The target was the anti-repressor protein.

Target sequence: MNRLGINQLLYYLTGNLHSMLDSHDIFCYCMFIQCLHGEEEMQRQYHHPLEEGFEERIHTPVGVRSLVEDSHLMKLLRELDKDGFNVDGPLAELVALVNYVTSSQMTMQDLQTHLDYCAEQLRKQTT

Starting minibinder sequence: SRRRKLRRLERAARRVERAYRRFQRVKREFRSGQASAMELADAELELWRAILRRYEAAREVLQ

Structure prediction before any mutation:
Amino acid sequence: MNRLGINQLLYYLTGNLHSMLDSHDIFCYCMFIQCLHGEEEMQRQYHHPLEEGFEERIHTPVGVRSLVEDSHLMKLLRELDKDGFNVDGPLAELVALVNYVTSSQMTMQDLQTHLDYCAEQLRKQTT
Amino acid sequence: SRRRKLRRLERAARRVERAYRRFQRVKREFRSGQASAMELADAELELWRAILRRYEAAREVLQ
């Protein structure tokens, strides 16, 4: 655990980093700084929360695009791989799922466009 | 603006071709033990990113 990450956690928990310093907590701050050296402000390892407002869109074309461009699962697997775990199986499965989901999404969008065209053509013929 | 959309589509198509060639190269390297499974997955995902961008550009031309 890096020293600046602990300070960010204490800032989060207490609601204000400046109020910590007002309490004459220099010893605790120095201890946290020494413990957190070099890893400040990095996200916690294996911690990949949903982005604000994205929970409504995760099952939409935006979510499918995010799976390809900025996948939370890929980030997790990359961290596990870096730590020496064999992730070849889950990695192959993730890529296969991305393949099928992306292809299906494009097909569904094309179908939707075609249905909209058909609906418009029918509207023209009945009016 | 249709000309601009067509040039964007052409650029996207070239990106797909480059990503496909890179993916095929990385796949050969993976089979020979010269590339990791992570590198192969990265190359395949980059190919899908390019395919999606080409798809989006194509839809804009047809609108």
């Amino acid at each position: 655990m890096n020293r600046l990450g602990i300070n960010q956690l204490l800032y989060y928990l207490t609601g204000n980093l400046h109020s910590m310093l007002d309490s004459h907590d220099i010893f605790c701050y120095c201890m946290f700084i020494q413990c957190l050296h070099g890893e400040e402000e990095m996200q916690r390892q294996y911690h990949h929360p949903l982005e604000e407002g994205f929970e409504e869109r995760i099952h939409t074309p935006v979510g499918v695009r995010s799976l390809v461009e900025d996948s939370h699962l890929m980030k997790l697997l990359r961290e596990l791989d870096k730590d020496g775990f064999n992730v070849d199986g889950p990695l192959a499965e993730l890529v296969a799922l991305v393949n099928y989901v992306t292809s299906s999404q494009m097909t569904m969008q094309d179908l939707q466009t075609h249905l909209d065209y058909c609906a418009e053509q029918l509207r023209k013929q009945t009016t | 603006s249709r000309r601009r959309k067509l040039r964007r589509l052409e650029r996207a198509a070239r990106r797909v071709e480059r990503a496909y060639r890179r993916f095929q190269r990385v796949k050969r390297e993976f089979r020979s033990g010269q590339a990791s499974a992570m590198e192969l997955a990265d190359a395949e995902l980059e190919l899908w990113r390019a395919i999606l961008r080409r798809y989006e550009a194509a839809r804009e031309v047809l609108q």

All structures and binding changes below were computed from modelled interfaces, not measured.

## Round 1

The starting design received W48I+Y55H, both in its second helix. Binder Trp48 had rested on target Asn99 and Thr102, while Tyr55 had contacted target Met106, Gln109 and Asp110. The predicted effect was strongly positive, and the variant became the incumbent.

Ile48 kept the old partners and added target Val68 and Val98. His55 stayed on Met106 and hydrogen-bonded to Gln109, although binder Arg59 lost its salt bridge to Asp110. A compact aliphatic side chain probably suited the valine patch better than an indole, but neither mutation was tested alone.

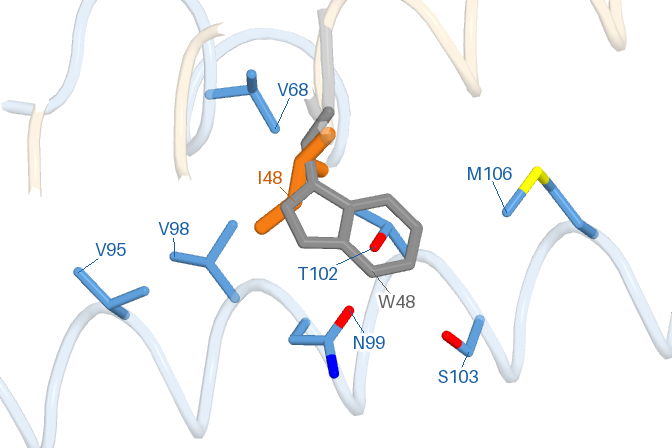
W48I (old side chain gray, new orange) among target residues in blue, including Val68, Val98, Asn99 and Thr102. These views use one predicted model apiece and draw its polar contacts as dashes; the discussion ignores those that don't recur across predictions.

## Round 2

A41W+D42M replaced an alanine lying against target Leu91 and an aspartate salt-bridged to target Arg78. The pair was predicted to impair binding severely and was discarded.

Trp41 spread over target Leu91, Ala92 and Val95, and Met42 met target Met74. However, the salt bridge disappeared, and binder Leu45 and Ile48 lost nonpolar contacts, suggesting that the added bulk disturbed packing farther along the helix.

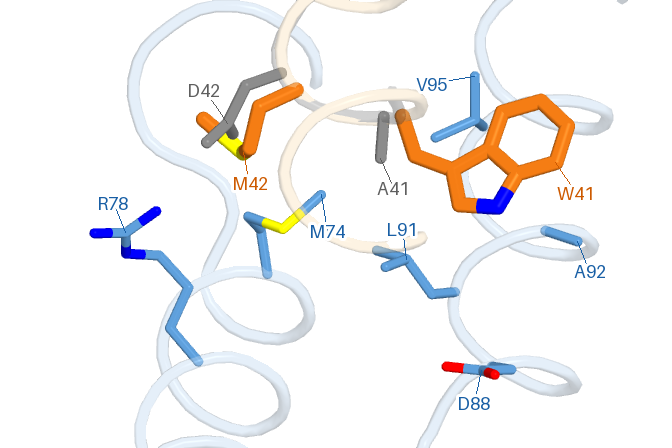
A41W+D42M with target Met74, Arg78, Leu91, Ala92 and Val95.

## Round 3

H55V+L62Q changed the histidine that engaged target Met106 and Gln109, together with a leucine that only grazed target Thr113. The predicted effect was strongly negative, so the incumbent stood.

Val55 scarcely reached either partner, Gln62 made no lasting contact, and binder Arg59 came away from Gln109. Valine is short and has no side-chain hydrogen-bonding group, which plausibly explained the decline.

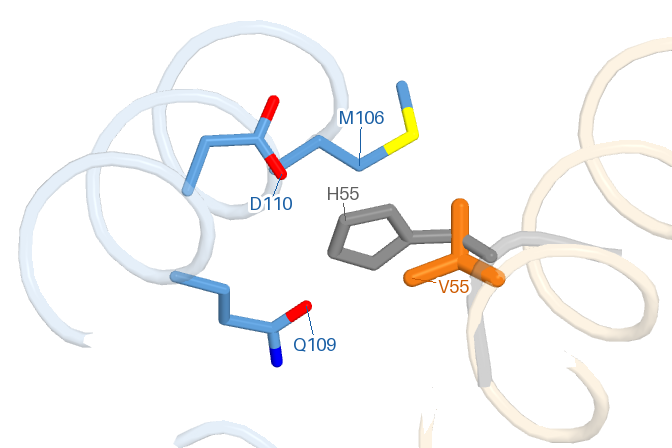
H55V beside target Met106, Gln109 and Asp110.

## Round 4

Next came M38F+R49N. Binder Met38 had lain against target Arg78, Asp81 and Leu91; Arg49 had touched target Val68 and Glu69 and hydrogen-bonded to the Val68 backbone. These mutations were predicted to impair binding and were not kept.

Phe38 added target Met74, Leu77 and Val87, while Asn49 hydrogen-bonded to Glu69 instead. The broader contacts did not explain the result, although a rigid ring may have fitted less comfortably than flexible methionine.

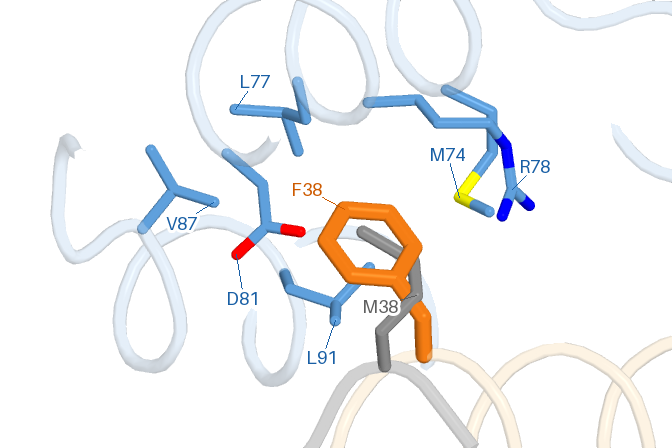
M38F with target Met74, Leu77, Arg78, Asp81, Val87 and Leu91.

## Round 5

This round combined A37M+L45H+R53K+R59M. Ala37 had touched target Asp88, and Leu45 had sat among target Met74, Val95 and Val98. Arg53 had paired with target Glu69, and Arg59 had leaned on target Gln109. With a negative predicted effect, the set was dropped.

Lys53 preserved the salt bridge, while Met37 and Met59 reached target Ala92 and Thr113, respectively. His45 hydrogen-bonded to the target backbone at Leu67 and Val68 but left Val95 and Val98. Placing a polar ring in this nonpolar patch was one likely cost.

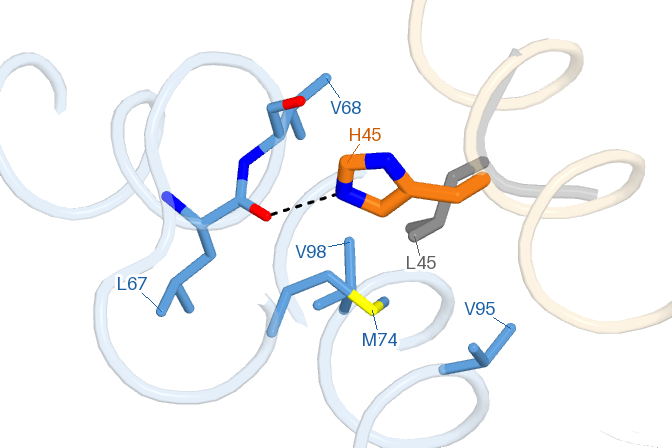
L45H with target Leu67, Val68, Met74, Val95 and Val98.

## Round 6

L45I+R49N altered the same leucine, along with the arginine bonded to the backbone of target Val68. The predicted effect was essentially neutral, and the incumbent was retained.

Ile45 kept target Val95 and Val98 and exchanged Met74 for Val68. Asn49 touched Val68 without a hydrogen bond. Unless the changes offset each other, position 45 accepted a similar aliphatic residue and the backbone bond was dispensable, which would point toward Phe38 as the liability in round 4.

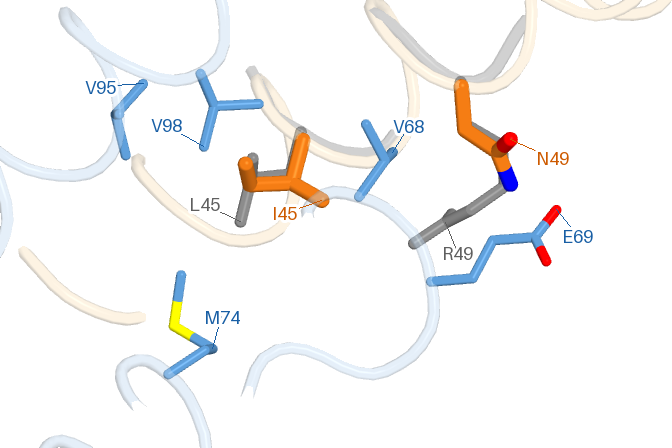
L45I+R49N with target Val68, Glu69, Met74, Val95 and Val98.

## Round 7

The mutations were E44L+R49Q+R59V+L62K. Glu44 had contacted target Val95, Arg49 target Val68 and Glu69, and Arg59 target Gln109; Leu62 had brushed target Thr113. Binding was predicted to be greatly impaired, and none was adopted.

The variant could not be placed reliably on the target, so no contacts were available to explain the loss.

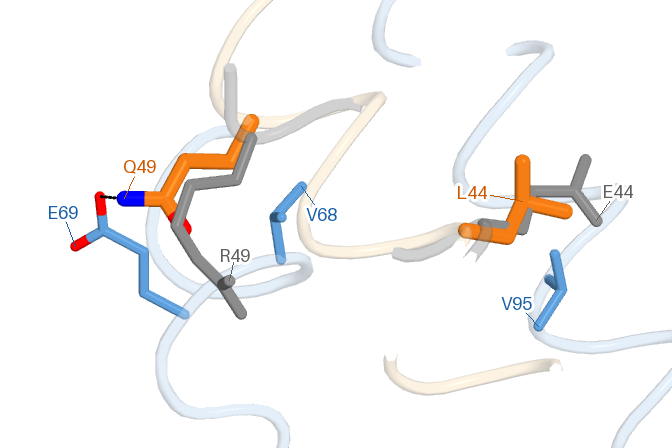
E44L+R49Q with target Val68, Glu69 and Val95.

## Round 8

I48E+H55I revisited the positions from round 1. Ile48 had nestled against target Val68, Val98, Asn99 and Thr102, and His55 had hydrogen-bonded to target Gln109. A large negative effect was predicted, leaving the incumbent in place.

Glu48 hydrogen-bonded to Asn99 and Thr102 but lost Val68. Ile55 touched target Gln105, Met106 and Gln109 without the histidine's bond. Stripping water from a carboxylate beside valines may have cost more than the new bonds returned, and position 55 had again lost its polar group.

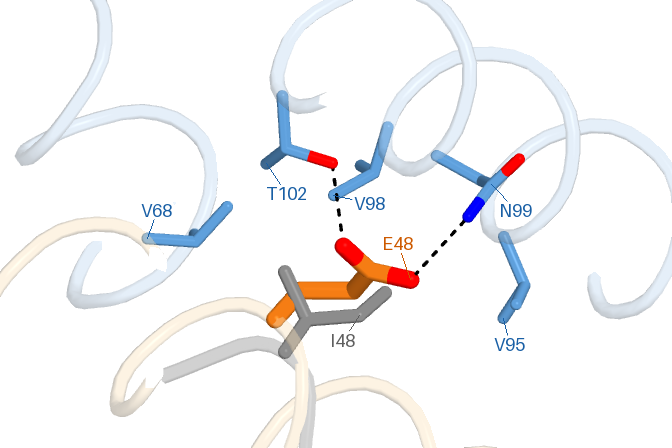
I48E with target Val68, Val98, Asn99 and Thr102.

## Round 9

A41G+L45A+I48M+I51L ran along the binder's nonpolar face. Ala41 had touched target Leu91, Leu45 and Ile48 had shared the patch around target Val98, and Ile51 had contacted target Met106. The combination was predicted to impair binding sharply and was rejected.

No dependable bound arrangement emerged. Shortening Leu45 removed nonpolar surface, and glycine tends to destabilize helices, but both explanations remained conjecture.

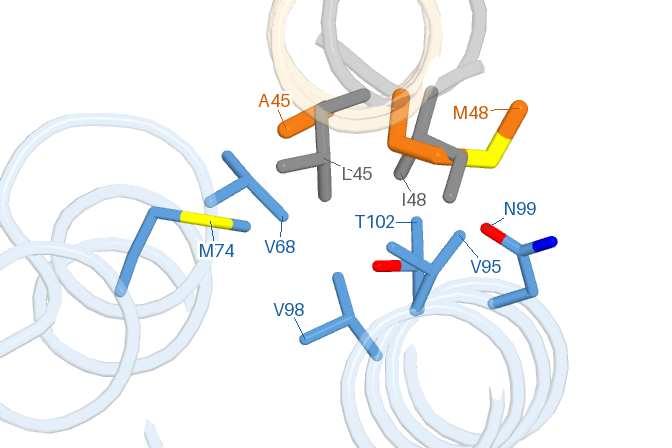
L45A+I48M with target Val68, Met74, Val95, Val98 and Thr102.

## Round 10

E44D+I48W shortened the glutamate on target Val95 and restored tryptophan where isoleucine had reached target Val68 and Val98. The predicted effect was strongly negative; the incumbent remained.

Asp44 still touched Val95. Trp48 hydrogen-bonded to target Asn99 and lay against Ser103 and Met106, away from both valines. This mirrored round 1 and supported a preference for isoleucine, although aspartate's lower helix propensity could also have contributed.

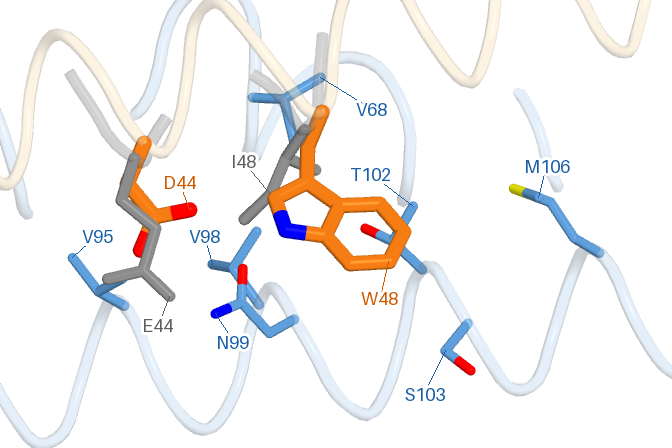
E44D+I48W with target Val68, Val95, Val98, Asn99, Ser103 and Met106.

## Round 11

In A37N+A41V+R49Y+R59N, the alanines had touched target Asp88 and Leu91, Arg49 target Val68 and Glu69, and Arg59 target Gln109. The variant was predicted to impair binding and was set aside.

Asn37 hydrogen-bonded to Asp88, Val41 added target Met74 and Val95, Tyr49 stayed on Val68 and Glu69, and Asn59 made only glancing contacts. Meanwhile, binder Ile48 lost Val68, and Leu52 lost target Thr102 and Met106. As in round 2, enlarging position 41 may have unseated the central helix.

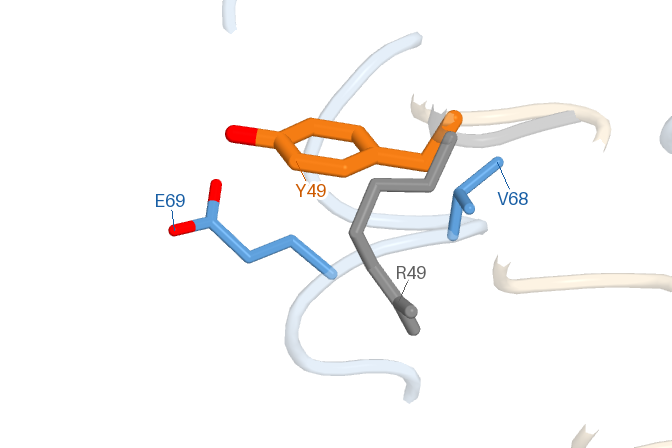
R49Y beside target Val68 and Glu69.

## Round 12

E44W+I48S+L52S+R59S followed. Glu44 had met target Val95, Ile48 the patch around target Val98, Leu52 target Val68, Thr102 and Met106, and Arg59 target Gln109. Its predicted effect was heavily negative, and it went no further.

The binder's position on the target was uncertain. Replacing two central hydrophobic residues with small, polar serines probably removed much of the surface that had held it there.

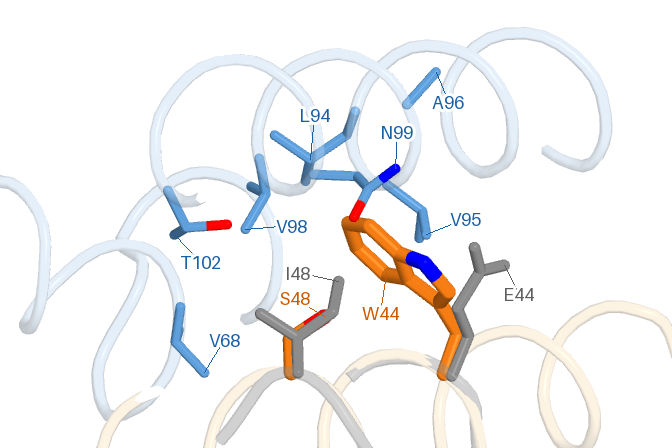
E44W+I48S laid onto the incumbent's pose, with target Val68, Val95, Val98, Asn99 and Thr102.

## Round 13

M38W+R59L replaced the methionine against target Arg78, Asp81 and Leu91 and the arginine on target Gln109. Binding was predicted to be impaired, so the incumbent held.

Leu59 retained Gln109. Trp38 added target Met74, Leu77 and Val87 and hydrogen-bonded to Asp81, but binder Leu45 and Ile48 lost contacts. As with phenylalanine, an aromatic residue here touched more of the target without apparently improving the overall fit.

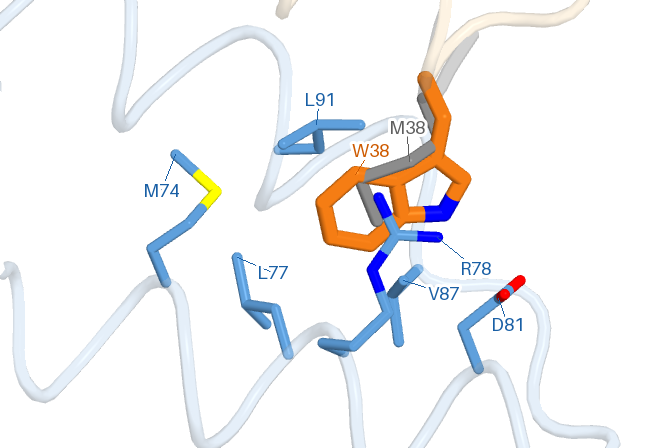
M38W with target Met74, Leu77, Arg78, Asp81, Val87 and Leu91.

## Round 14

I51K+E56D changed an isoleucine resting on target Met106 and a glutamate with no persistent partner in the incumbent. The pair was predicted to improve binding and was carried forward.

Asp56 formed a salt bridge with target Arg65, whereas Lys51 only skimmed Met106. Binder His55 gained packing against target Gln109, although Leu45 and Ile48 lost target Val98. The shorter acid may have positioned its charge better for Arg65, but its contribution was not isolated.

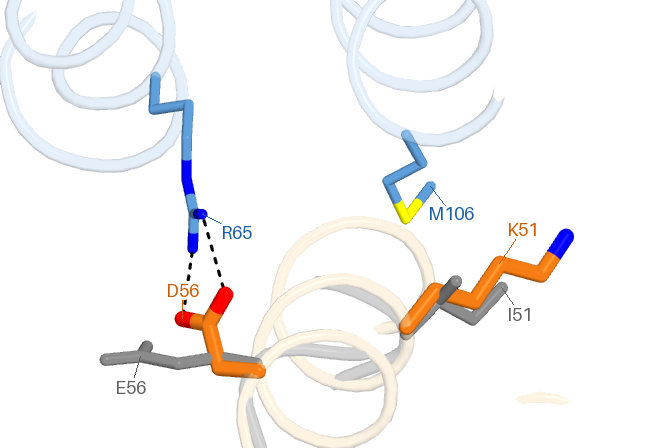
I51K+E56D with target Arg65 and Met106.

## Round 15

The new incumbent received E44R+L45T+L52Y+R53M. Glu44 had touched target Val95, Leu45 target Met74, and Leu52 target Arg65, Thr102 and Met106; Arg53 had paired with target Glu69. A strongly negative predicted effect ruled the variant out.

Arg44 stayed on Val95, and Tyr52 gained a hydrogen bond to target Gln105. Thr45, however, nearly lost touch with the target, and Met53 had no stable partner. Lost nonpolar packing at position 45 and the removal of a charge pair were plausible causes.

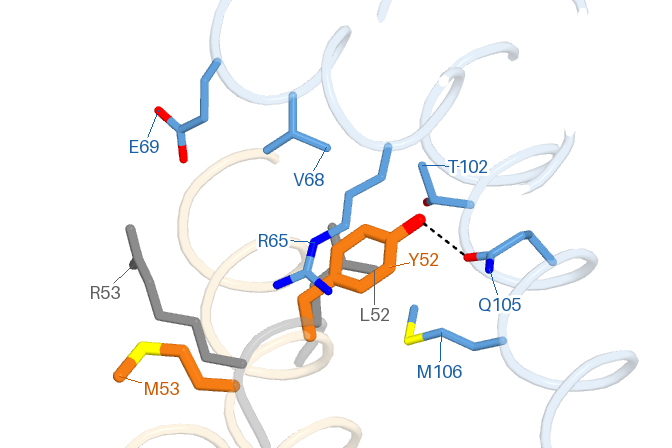
L52Y+R53M with target Arg65, Glu69, Thr102, Gln105 and Met106.

## Round 16

Before M38S+R59W, Met38 had contacted target Met74, Arg78, Asp81 and Leu91, and Arg59 had hydrogen-bonded to target Thr113 and the Gln109 backbone. The mutations were predicted to impair binding greatly and were discarded.

Ser38 made only a hydrogen bond to Arg78, Trp59 lay on Gln109 and Thr113 without bonding, and binder Leu45 lost Met74. Serine probably left the methionine's site underfilled, though the lost arginine bonds may also have mattered.

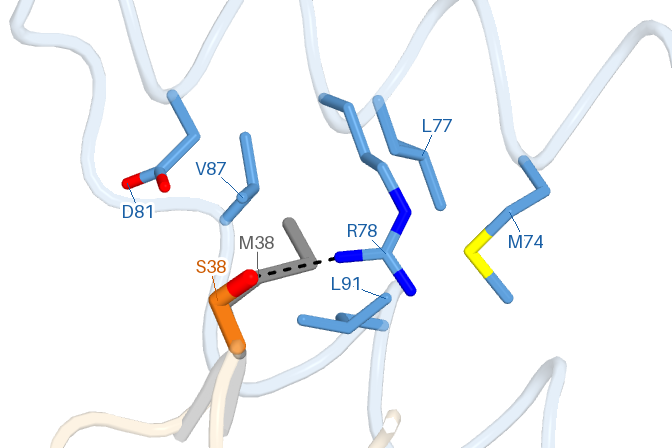
M38S with target Met74, Arg78, Asp81 and Leu91.

## Round 17

This round introduced Q24M+Q34S+R49K+R53D. Gln24, in the binder's first helix, and Gln34, in its loop, had lacked consistent target contacts. Arg49 had engaged target Val68 and Glu69, and Arg53 had been salt-bridged to Glu69. The predicted effect was positive, and the variant became the incumbent.

Met24 and Ser34 remained unengaged, and Lys49 kept only Glu69. Asp53 paired with target Arg65, while binder His55 gained a hydrogen bond to target Asp110. A second acid beside Arg65 plausibly helped, although no single mutation could be credited.

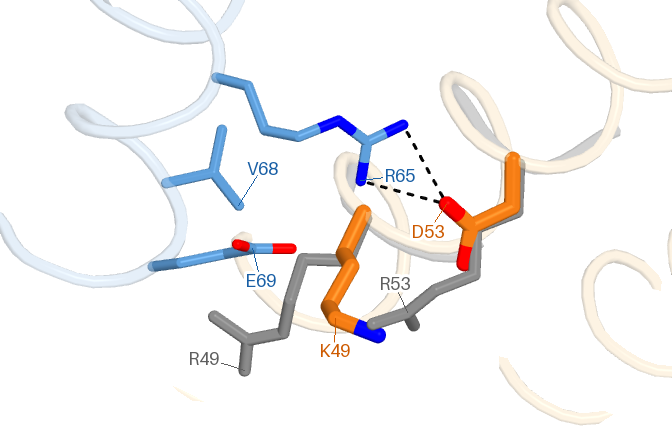
R49K+R53D with target Arg65, Val68 and Glu69.

## Final design and target preferences

The round 17 variant was the best overall. It carried Q24M+Q34S+W48I+R49K+I51K+R53D+Y55H+E56D and was predicted to bind far better than the starting design, with a confidently modelled interface.

Final sequence: SRRRKLRRLERAARRVERAYRRFMRVKREFRSGSASAMELADAELELIKAKLDRHDAAREVLQ

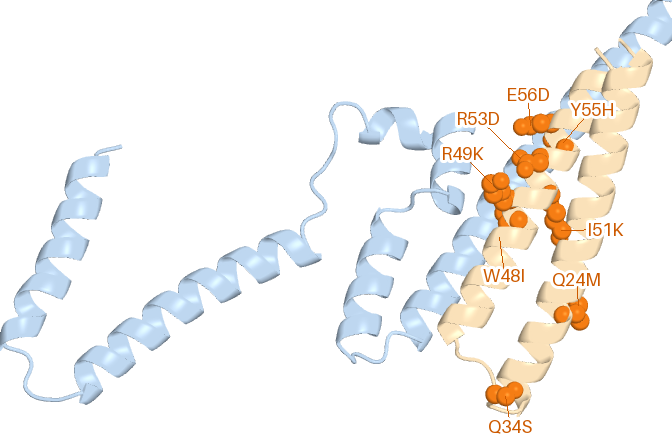
The final complex, with the target pale blue, the binder pale orange and side chains differing from the start as orange spheres.

The predictions favored an interface carried by the binder's second helix, with medium-sized nonpolar side chains at its core. These were methionine at 38 against target Arg78, Asp81 and Leu91, leucine or isoleucine at 45, isoleucine at 48 near target Val68 and Thr102, and leucine at 52 against target Thr102 and Met106. Position 41 fared best as a small alanine.

Around this core, they favored matched polar groups: binder Asp42 for target Arg78, binder Asp53 and Asp56 for target Arg65, and binder His55 hydrogen-bonding to target Gln109, Asp110 and the Met106 backbone. Positions 49 and 51 appeared more tolerant.

Disfavored variants carried aromatics or serine at 38, more bulk at 41, small or polar residues at 45, tryptophan or polar residues at 48, or branched aliphatics at 55. Because mutations always came in groups, these preferences remained inferences. Extra contacts at one position often coincided with losses elsewhere, and the predictions favored an even fit along the helix over local bulk.